Side-chain changes in a minibinder against diacylglycerol kinase

The surface this binder covers, on a diacylglycerol kinase from Rhodobacterales, is the exposed edge of a β-strand together with the helices and loops on either side. One flank offers leucines and a phenylalanine bordered by acidic residues. The other offers valines, an arginine and a glutamate. The 68-residue minibinder lays its first strand along that edge, with its first helix over one flank and its second strand near the other.

Target sequence: MNHGSKHCVILNEGAGDQACLSARLDMLESTMSQHGLRADFRVLSGNKNVDPGTVAQEAVQDGYTELVAAGGDGTVAAVAGVAWRSGTSLGVLPMGTFNFFARSLGIPEEMGEAMTVLARGQTRQVELGLMNDLVFLNNASIGLYPAILEQREGIYDRWGRSRLAAYGSVPGVLLGRHRIMRLDIQSDGESHRRRTALAFVCNSAFQLRQYGIEAEDEIAAGKFALLTSRRGDRRDLLRAAWRLARGKPRKTEDFDLIFGREIVIDLGCDRCTTALDGEKREAEPTLRFTKAPGGLAVIVPEAGSDAA

Starting binder: MSELRRRAREAVREILREYGVDPDKIQIVIILRDSVSPSGKERLRVRVTVYRDGRPAGLRRSVDLEEE

Folding the sequences together gives this model.
Amino acid sequence: MNHGSKHCVILNEGAGDQACLSARLDMLESTMSQHGLRADFRVLSGNKNVDPGTVAQEAVQDGYTELVAAGGDGTVAAVAGVAWRSGTSLGVLPMGTFNFFARSLGIPEEMGEAMTVLARGQTRQVELGLMNDLVFLNNASIGLYPAILEQREGIYDRWGRSRLAAYGSVPGVLLGRHRIMRLDIQSDGESHRRRTALAFVCNSAFQLRQYGIEAEDEIAAGKFALLTSRRGDRRDLLRAAWRLARGKPRKTEDFDLIFGREIVIDLGCDRCTTALDGEKREAEPTLRFTKAPGGLAVIVPEAGSDAA
Amino acid sequence: MSELRRRAREAVREILREYGVDPDKIQIVIILRDSVSPSGKERLRVRVTVYRDGRPAGLRRSVDLEEE
Repeated sequence: MNHGSKHCVILNEGAGDQACLSARLDMLESTMSQHGLRADFRVLSGNKNVDPGTVAQEAVQDGYTELVAAGGDGTVAAVAGVAWRSGTSLGVLPMGTFNFFARSLGIPEEMGEAMTVLARGQTRQVELGLMNDLVFLNNASIGLYPAILEQREGIYDRWGRSRLAAYGSVPGVLLGRHRIMRLDIQSDGESHRRRTALAFVCNSAFQLRQYGIEAEDEIAAGKFALLTSRRGDRRDLLRAAWRLARGKPRKTEDFDLIFGREIVIDLGCDRCTTALDGEKREAEPTLRFTKAPGGLAVIVPEAGSDAA
Repeated sequence: MSELRRRAREAVREILREYGVDPDKIQIVIILRDSVSPSGKERLRVRVTVYRDGRPAGLRRSVDLEEE
């Protein structure tokens, strides 16, 4: 009972110019005070080799039952995984570039409005994705994905924050760093075989809409959407990636689409690049995609007051 | 509480200087816990933990700050 009704905010400042206990923390504390919220803070500062999930797990062990992830989708995913495994609730303060999870739940990106949701919102059970034992919120990718599909969001952020990295990764990807994978896919017991440079498993109808793909009914039915590229040569991959980034894919030419509640993908290699919610990981040869049992209680806007 | 937060920043900087820690080379977790003294004064506990390879790496320093 030491901390049961008090929020524990997990804030990832990173390294760089933070100087520890940054102006970002001051803004959060001030805004929470203005909304009458009580919170303790666990601030990750310095280099980035401590997982926010580790800090969140320590908070659960210390008796907090209400975790708040303050950051981008990577921080939110790490804290959400801990909250799911421990049965604690999750609040979200979106402070990243894209904030897909918060946006998919109707959580405002403006901090004062997000604090109102934290103070006055309701809990909703949210289905999380699992790739093997790893939690993801929005998507998992295999192959070339990470840089190309992220370019769709936040044009000025792309130009200001990661413009050089985005341009640097695109030429390398398109000039011959991609690899054709032979995938054996089981989707709800149905077998498929694909040769593709890119596979993308999506758990978010909101994110699919950003790509020009309508799948609300399938996602609401508890299914993932698996996209595989149809194109194998370099020039066509560039065109397909560009169309997808603009939200205008040519569905009959660019991608195949497979839905399933459980998707198993056997890779044609021992080590393929994967990413969960934009965070790169090494993958096992077999990837099993399922929904996390029981779901996660997330604090969201009251029904009928906000729509994403 | 904003004065306690300012003093917390100073305390963290002093702890890191004393330990010789370069935050660009290591991970630091700073825990801020507020409370109230028996006399009703605001308190803030500041704890600095240094991590190496994802595990606590020896340094853990705490400072208790109380409003005047």

All structures and outcomes here are computed predictions rather than measurements, and real binding may differ. Each mutant is built on and compared with the template, meaning the best design so far. Changes are always in the binder, and target residues are labelled as such.

1. Q: D34, in the first strand, forms a salt bridge with target K6 and backbone hydrogen bonds to target K6 and D40, but sits near the latter's negative charge. Is D34→N likely to reinforce the interaction?
A: No, the prediction leaves it about as it is, and the template stays. N34 keeps the backbone bond to target D40 and adds a hydrogen bond to the backbone of target A39. Relief from repulsion may roughly cancel the lost salt bridge.

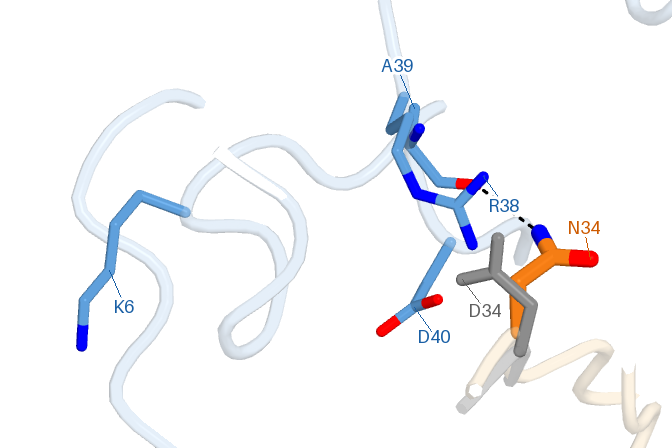
D34→N, with the old side chain in gray, the new one in orange, and target K6, R38, A39 and D40 in blue. Each close-up shows one of several predicted models, with close polar atoms joined by dashes; the text goes by what most predictions agree on, which may be fewer bonds.

2. Q: Loop residue D24 grazes target N47. In the first strand, L32 rests against target L25 and F41, while R33 lies against target D40 and hydrogen-bonds to target H3. Can D24→H/L32→W/R33→L be regarded as beneficial?
A: No, it is predicted to be detrimental and is set aside. H24 and W32 keep their predecessors' contacts, but L33 loses the bond to target H3, and binder Y51 loses one to target E58. The missing bonds or the tryptophan's bulk could be responsible, and this mutant cannot separate them.

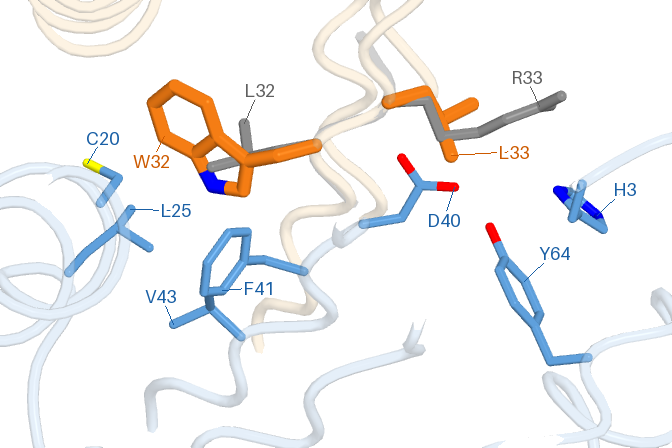
L32→W and R33→L beside target H3, L25, D40 and F41.

3. Q: D34 still sits between an attractive charge on target K6 and a repulsive one on target D40. Is there any binding penalty from D34→P?
A: None; the model predicts a bonus, and this becomes the template. P34 nestles against target A39 and makes a backbone hydrogen bond to target R38. In the helix, R5 gains a salt bridge to target D26, and R9 a hydrogen bond to the backbone of target L21. Since asparagine also removes the charge without helping, the benefit probably comes from proline's shape or its restraint on the backbone.

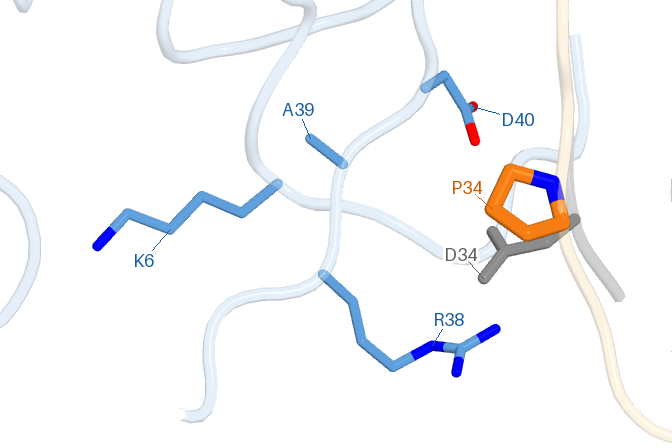
D34→P with target K6, R38, A39 and D40.

4. Q: R33 lies against target D40, close to the like charge of target R42. Is the R33→P mutant a stronger binder than the template?
A: No, it is predicted to be far weaker, so R33 stays. The model cannot place this mutant reliably, leaving no contacts to interpret. Proline lacks a backbone NH, and here it may distort the strand right beside L32, which pairs with the target.

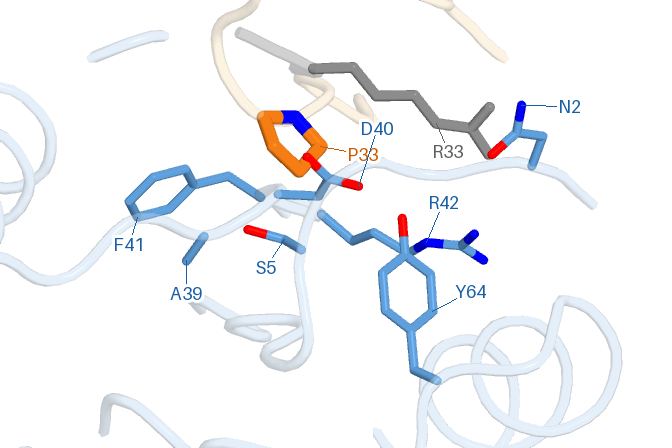
R33→P laid onto the template's pose, near target D40, F41 and R42.

5. Q: Y51, in the second strand, touches target V50 and hydrogen-bonds to target E58. Does the Y51→L mutant lose or gain affinity?
A: It loses predicted affinity, and Y51 is kept. Leucine still reaches target V50 but has no hydroxyl to offer the glutamate. This suggests that nonpolar contact alone does not replace what tyrosine supplies.

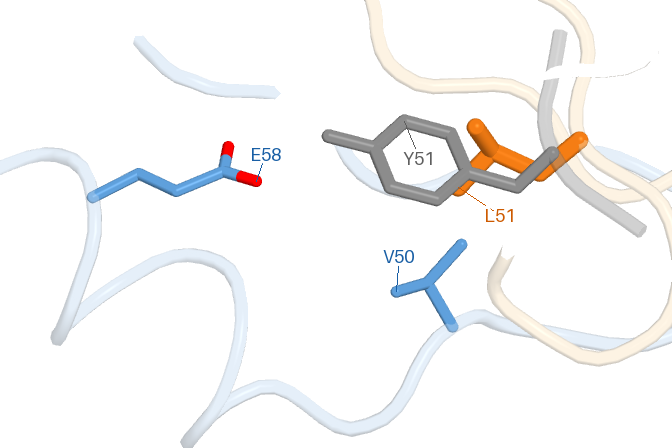
Y51→L with target V50 and E58.

6. Q: Back in the first strand, R33 has target D40 as its packing partner. Is R33→Y likely to reinforce the interaction?
A: No, it is expected to undermine it severely, and the template is unchanged. No dependable binding arrangement emerges, so contacts cannot explain the result. Tyrosine usually suits strands, which hints that the trouble is fitting a rigid ring where a flexible chain sits.

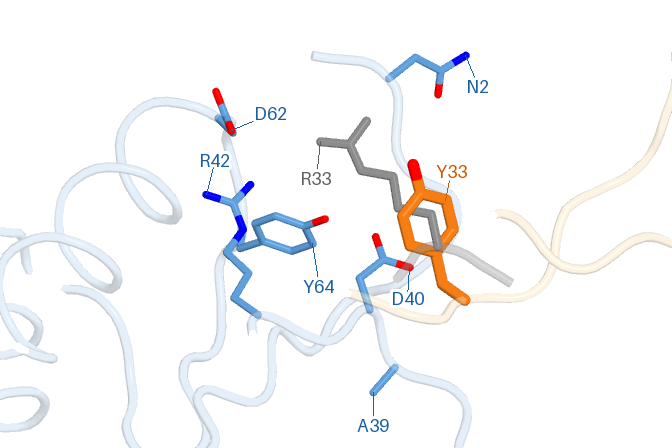
R33→Y laid onto the template's pose, near target D40, R42, D62 and Y64.

7. Q: Helix residue R5 forms salt bridges with target D26 and E29 and also leans on the latter. Can R5→F be regarded as beneficial for engaging the target?
A: Yes, it is predicted to be beneficial, and it enters the template. F5 gives up both salt bridges and settles against target L25, E29 and F41, while P34 picks up contact with target D40. Covering the hydrophobic patch behind the acidic rim is plausibly worth more than ion pairs that compete with water.

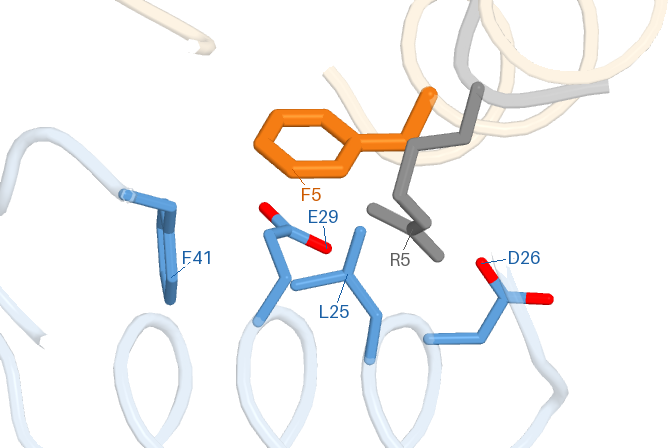
R5→F among target L25, D26, E29 and F41.

8. Q: F5 now contacts target L25, E29 and F41, loop residue I26 skims target S45, G46 and N47, and strand residue I31 rests on target R42. Any binding penalty from F5→L/I26→H/I31→Y?
A: None; the computed effect is a bonus, and all three changes are carried forward. L5 lies against target D26 and E29, and H26 remains peripheral. Y31 keeps the contact with target R42 and adds a hydrogen bond to target E58. That bond is a tempting explanation, but no single change can take the credit.

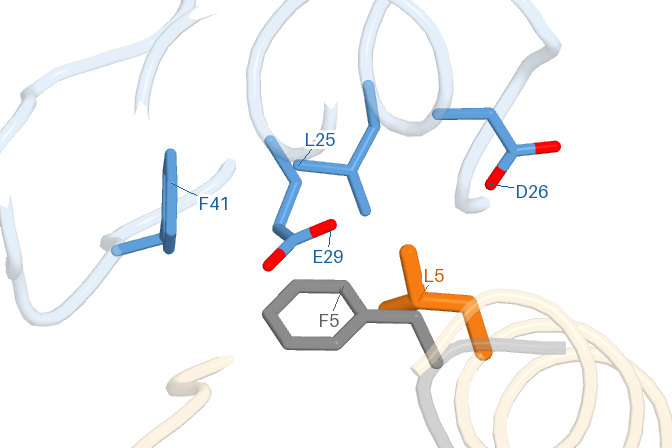
F5→L with target L25, D26, E29 and F41.

9. Q: Along the helix, L5 touches target D26 and E29, R13 has no lasting target contact, and L16 just reaches target C20. Does L5→N/R13→M/L16→I lose or gain affinity?
A: It loses affinity in the model and is dropped. N5 hydrogen-bonds to both acidic residues, while M13 and I16 only brush target C20. Target E58 gains a salt bridge with binder R47 but loses its bond to binder Y51. A polar residue at position 5 may not repay the cost of shedding water, though the other changes could contribute.

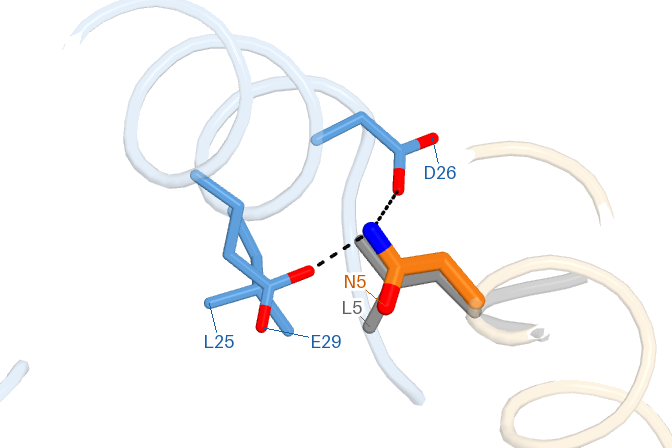
L5→N facing target L25, D26 and E29.

10. Q: Strand residue V29 sits against target V50 and V55, while loop residues K25 and P56 lightly touch target N47 and E58, respectively. Is the K25→S/V29→E/P56→A mutant a stronger binder than the template?
A: No, it is predicted to be much weaker, and the template stands. The model finds no trustworthy placement for it. Pushing a charge against two valines is the likeliest problem, but that is an inference from the template's contacts, and the change is not tested alone.

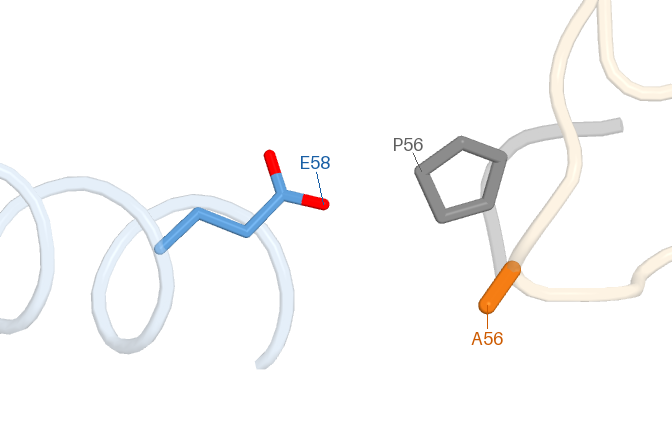
P56→A laid onto the template's pose, beside target E58.

11. Q: Helix residue R9 hydrogen-bonds to the backbone of target L21 and forms a salt bridge with target D26. Is R9→I likely to reinforce the interaction?
A: No, it is expected to leave it much the same, so R9 remains. I9 lies against target L21 and S22, and binder S2 picks up a hydrogen bond to target D26. Meanwhile, binder I30 and L32 lose touch with target L21. The exchange of contacts appears to come out even.

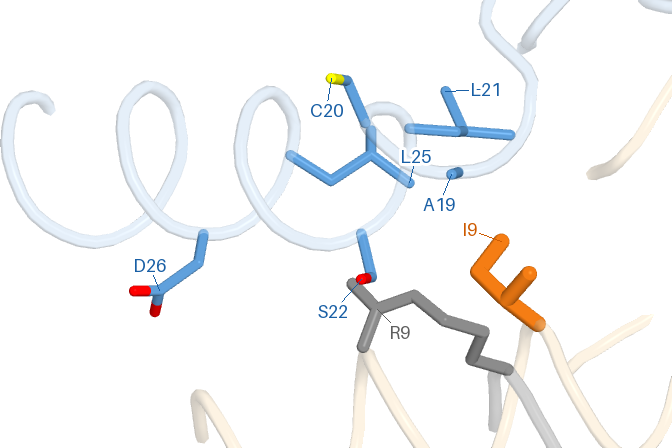
R9→I near target L21, S22, L25 and D26.

12. Q: In the current template, loop residue D24 makes a backbone hydrogen bond to target N47. Can D24→N be regarded as beneficial?
A: No, it is predicted to be inconsequential and is not adopted. N24 makes only glancing contact with target N47. The bond disappears at no evident cost, suggesting that this position at the edge of the interface contributes little.

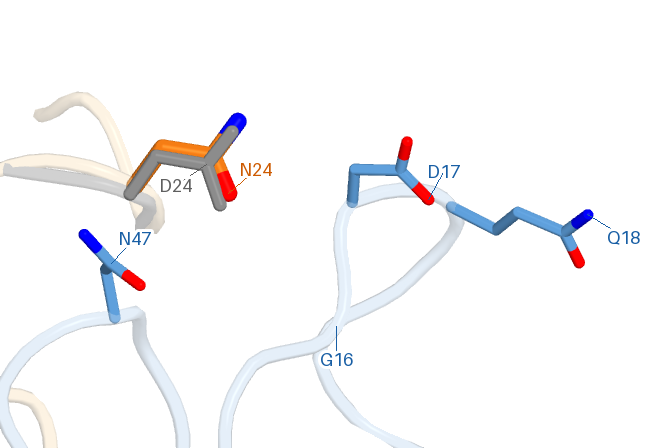
D24→N with target G16, D17, Q18 and N47.

13. Q: L32 fits against target L21, L25 and F41, and its backbone pairs with that of the phenylalanine. Any binding penalty from L32→W alone?
A: Yes, a large predicted penalty, so leucine stays. W32 keeps all those contacts and even adds target V43, while binder I30 loses contact with target L21. The contacts hardly explain so large a drop. Tryptophan may crowd a space sized for leucine, which would also fit the setback in mutant 2.

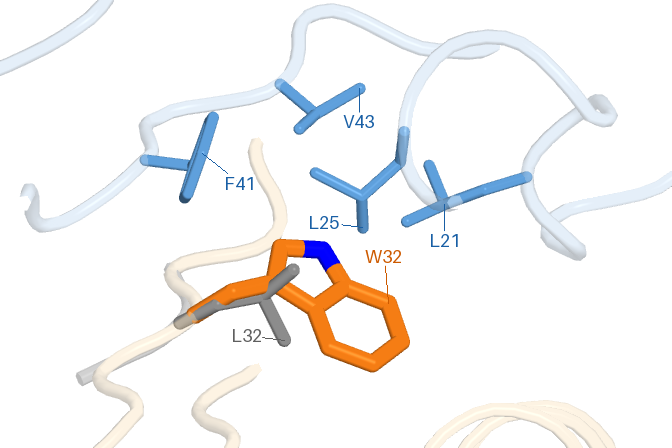
L32→W among target L21, L25, F41 and V43.

14. Q: R9 bonds to target L21 and D26, I30 rests against target C20 and L21, and Y31 touches target R42 and hydrogen-bonds to target E58. Is the R9→M/I30→L/Y31→F mutant a stronger binder than the template?
A: No, it is modelled as roughly equivalent, and the template is retained. M9 contacts target L21 and S22. L30 loses its side-chain contacts but preserves backbone pairing with target V43, and F31 lies against target D40 and R42. The hydroxyl of Y31 thus looks dispensable, although gains elsewhere could mask its loss.

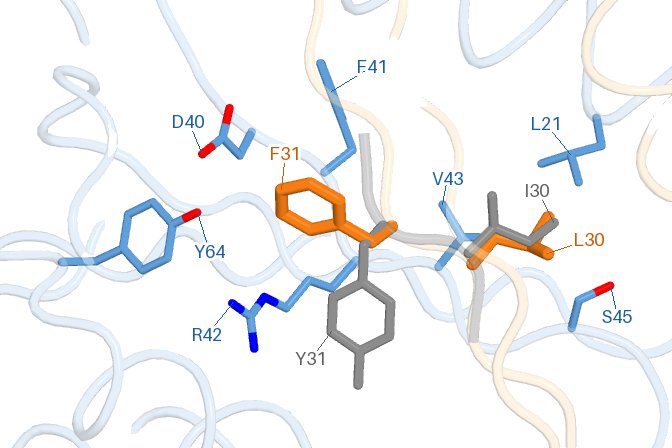
I30→L and Y31→F beside target L21, D40, R42 and V43.

15. Q: Y31 spans target R42 and E58, strand residue S35 grazes target R38, and loop residue G54 just meets target T54. Does Y31→E/S35→Y/G54→L lose or gain affinity?
A: It loses predicted affinity and is not kept. E31 forms a salt bridge with target R42, but gives up the bond to target E58 and approaches the negative charge of target D62. Y35 finds no steady partner, and L54 touches target D51. The acidic surroundings may outweigh the new salt bridge, though the cause is uncertain with three changes at once.

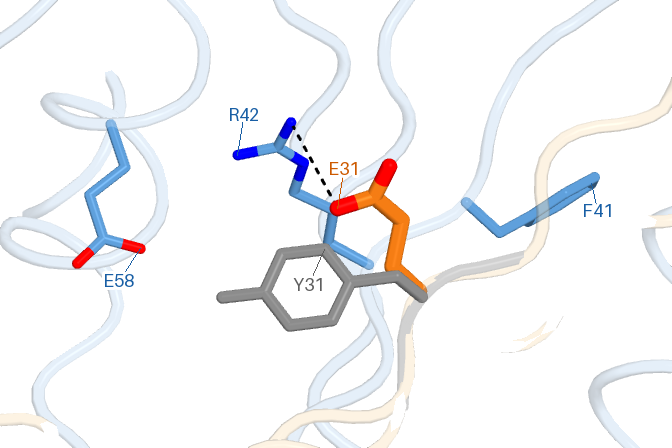
Y31→E with target F41, R42 and E58.

16. Q: L5 lies against target D26 and E29, while helix residue A8 and loop residue G54 make faint contact with target L21 and T54, respectively. Is L5→R/A8→L/G54→K likely to reinforce the interaction?
A: No, it is predicted to undermine it badly, and the template holds. The model offers no reliable bound structure. Earlier designs dock with R5, so its return seems an incomplete explanation. A larger side chain at position 8 might wedge the helix away from the target, and a role for K54 cannot be excluded.

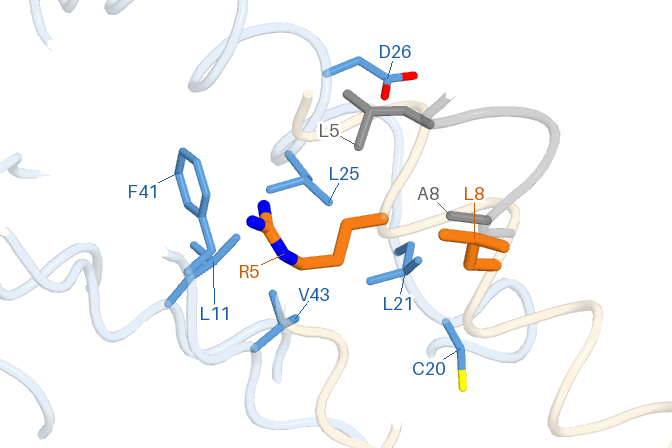
L5→R and A8→L laid onto the template's pose, near target L21, L25, D26 and F41.

The best design overall is mutant 8, which differs from the start by R5→L/I26→H/I31→Y/D34→P. It is predicted to bind far better than the starting binder, and its interface is modelled with confidence.

Final binder: MSELLRRAREAVREILREYGVDPDKHQIVIYLRPSVSPSGKERLRVRVTVYRDGRPAGLRRSVDLEEE

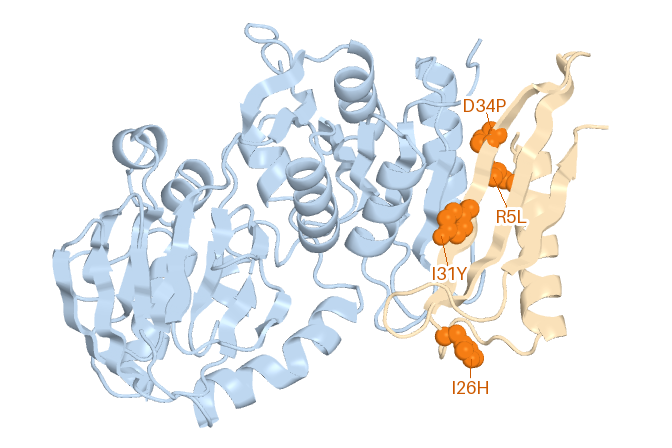
The final complex, with the target in pale blue, the binder in pale orange and the side chains that differ from the start as orange spheres.

The predictions favor a binder built around strand pairing, with the backbones of I28, I30 and L32 bonded to target S45, V43 and F41. Along that strand, they favor a compact nonpolar residue at 29 against target V50 and V55, an aliphatic one at 30, and an aromatic ring at 31 over target R42. Leucine suits position 32, arginine is the best residue tried at 33, and proline is preferred at 34. On the flanks, the better designs have a hydrophobic residue at helix position 5 and a tyrosine at 51 that reaches target E58. Positions 9 and 24 appear more forgiving.

The predictions argue against tryptophan at 32, proline or tyrosine at 33, and leucine at 51. Less certainly, because the evidence comes from combined changes, they also discourage acidic residues at 29 or 31, asparagine at 5 and extra bulk at 8.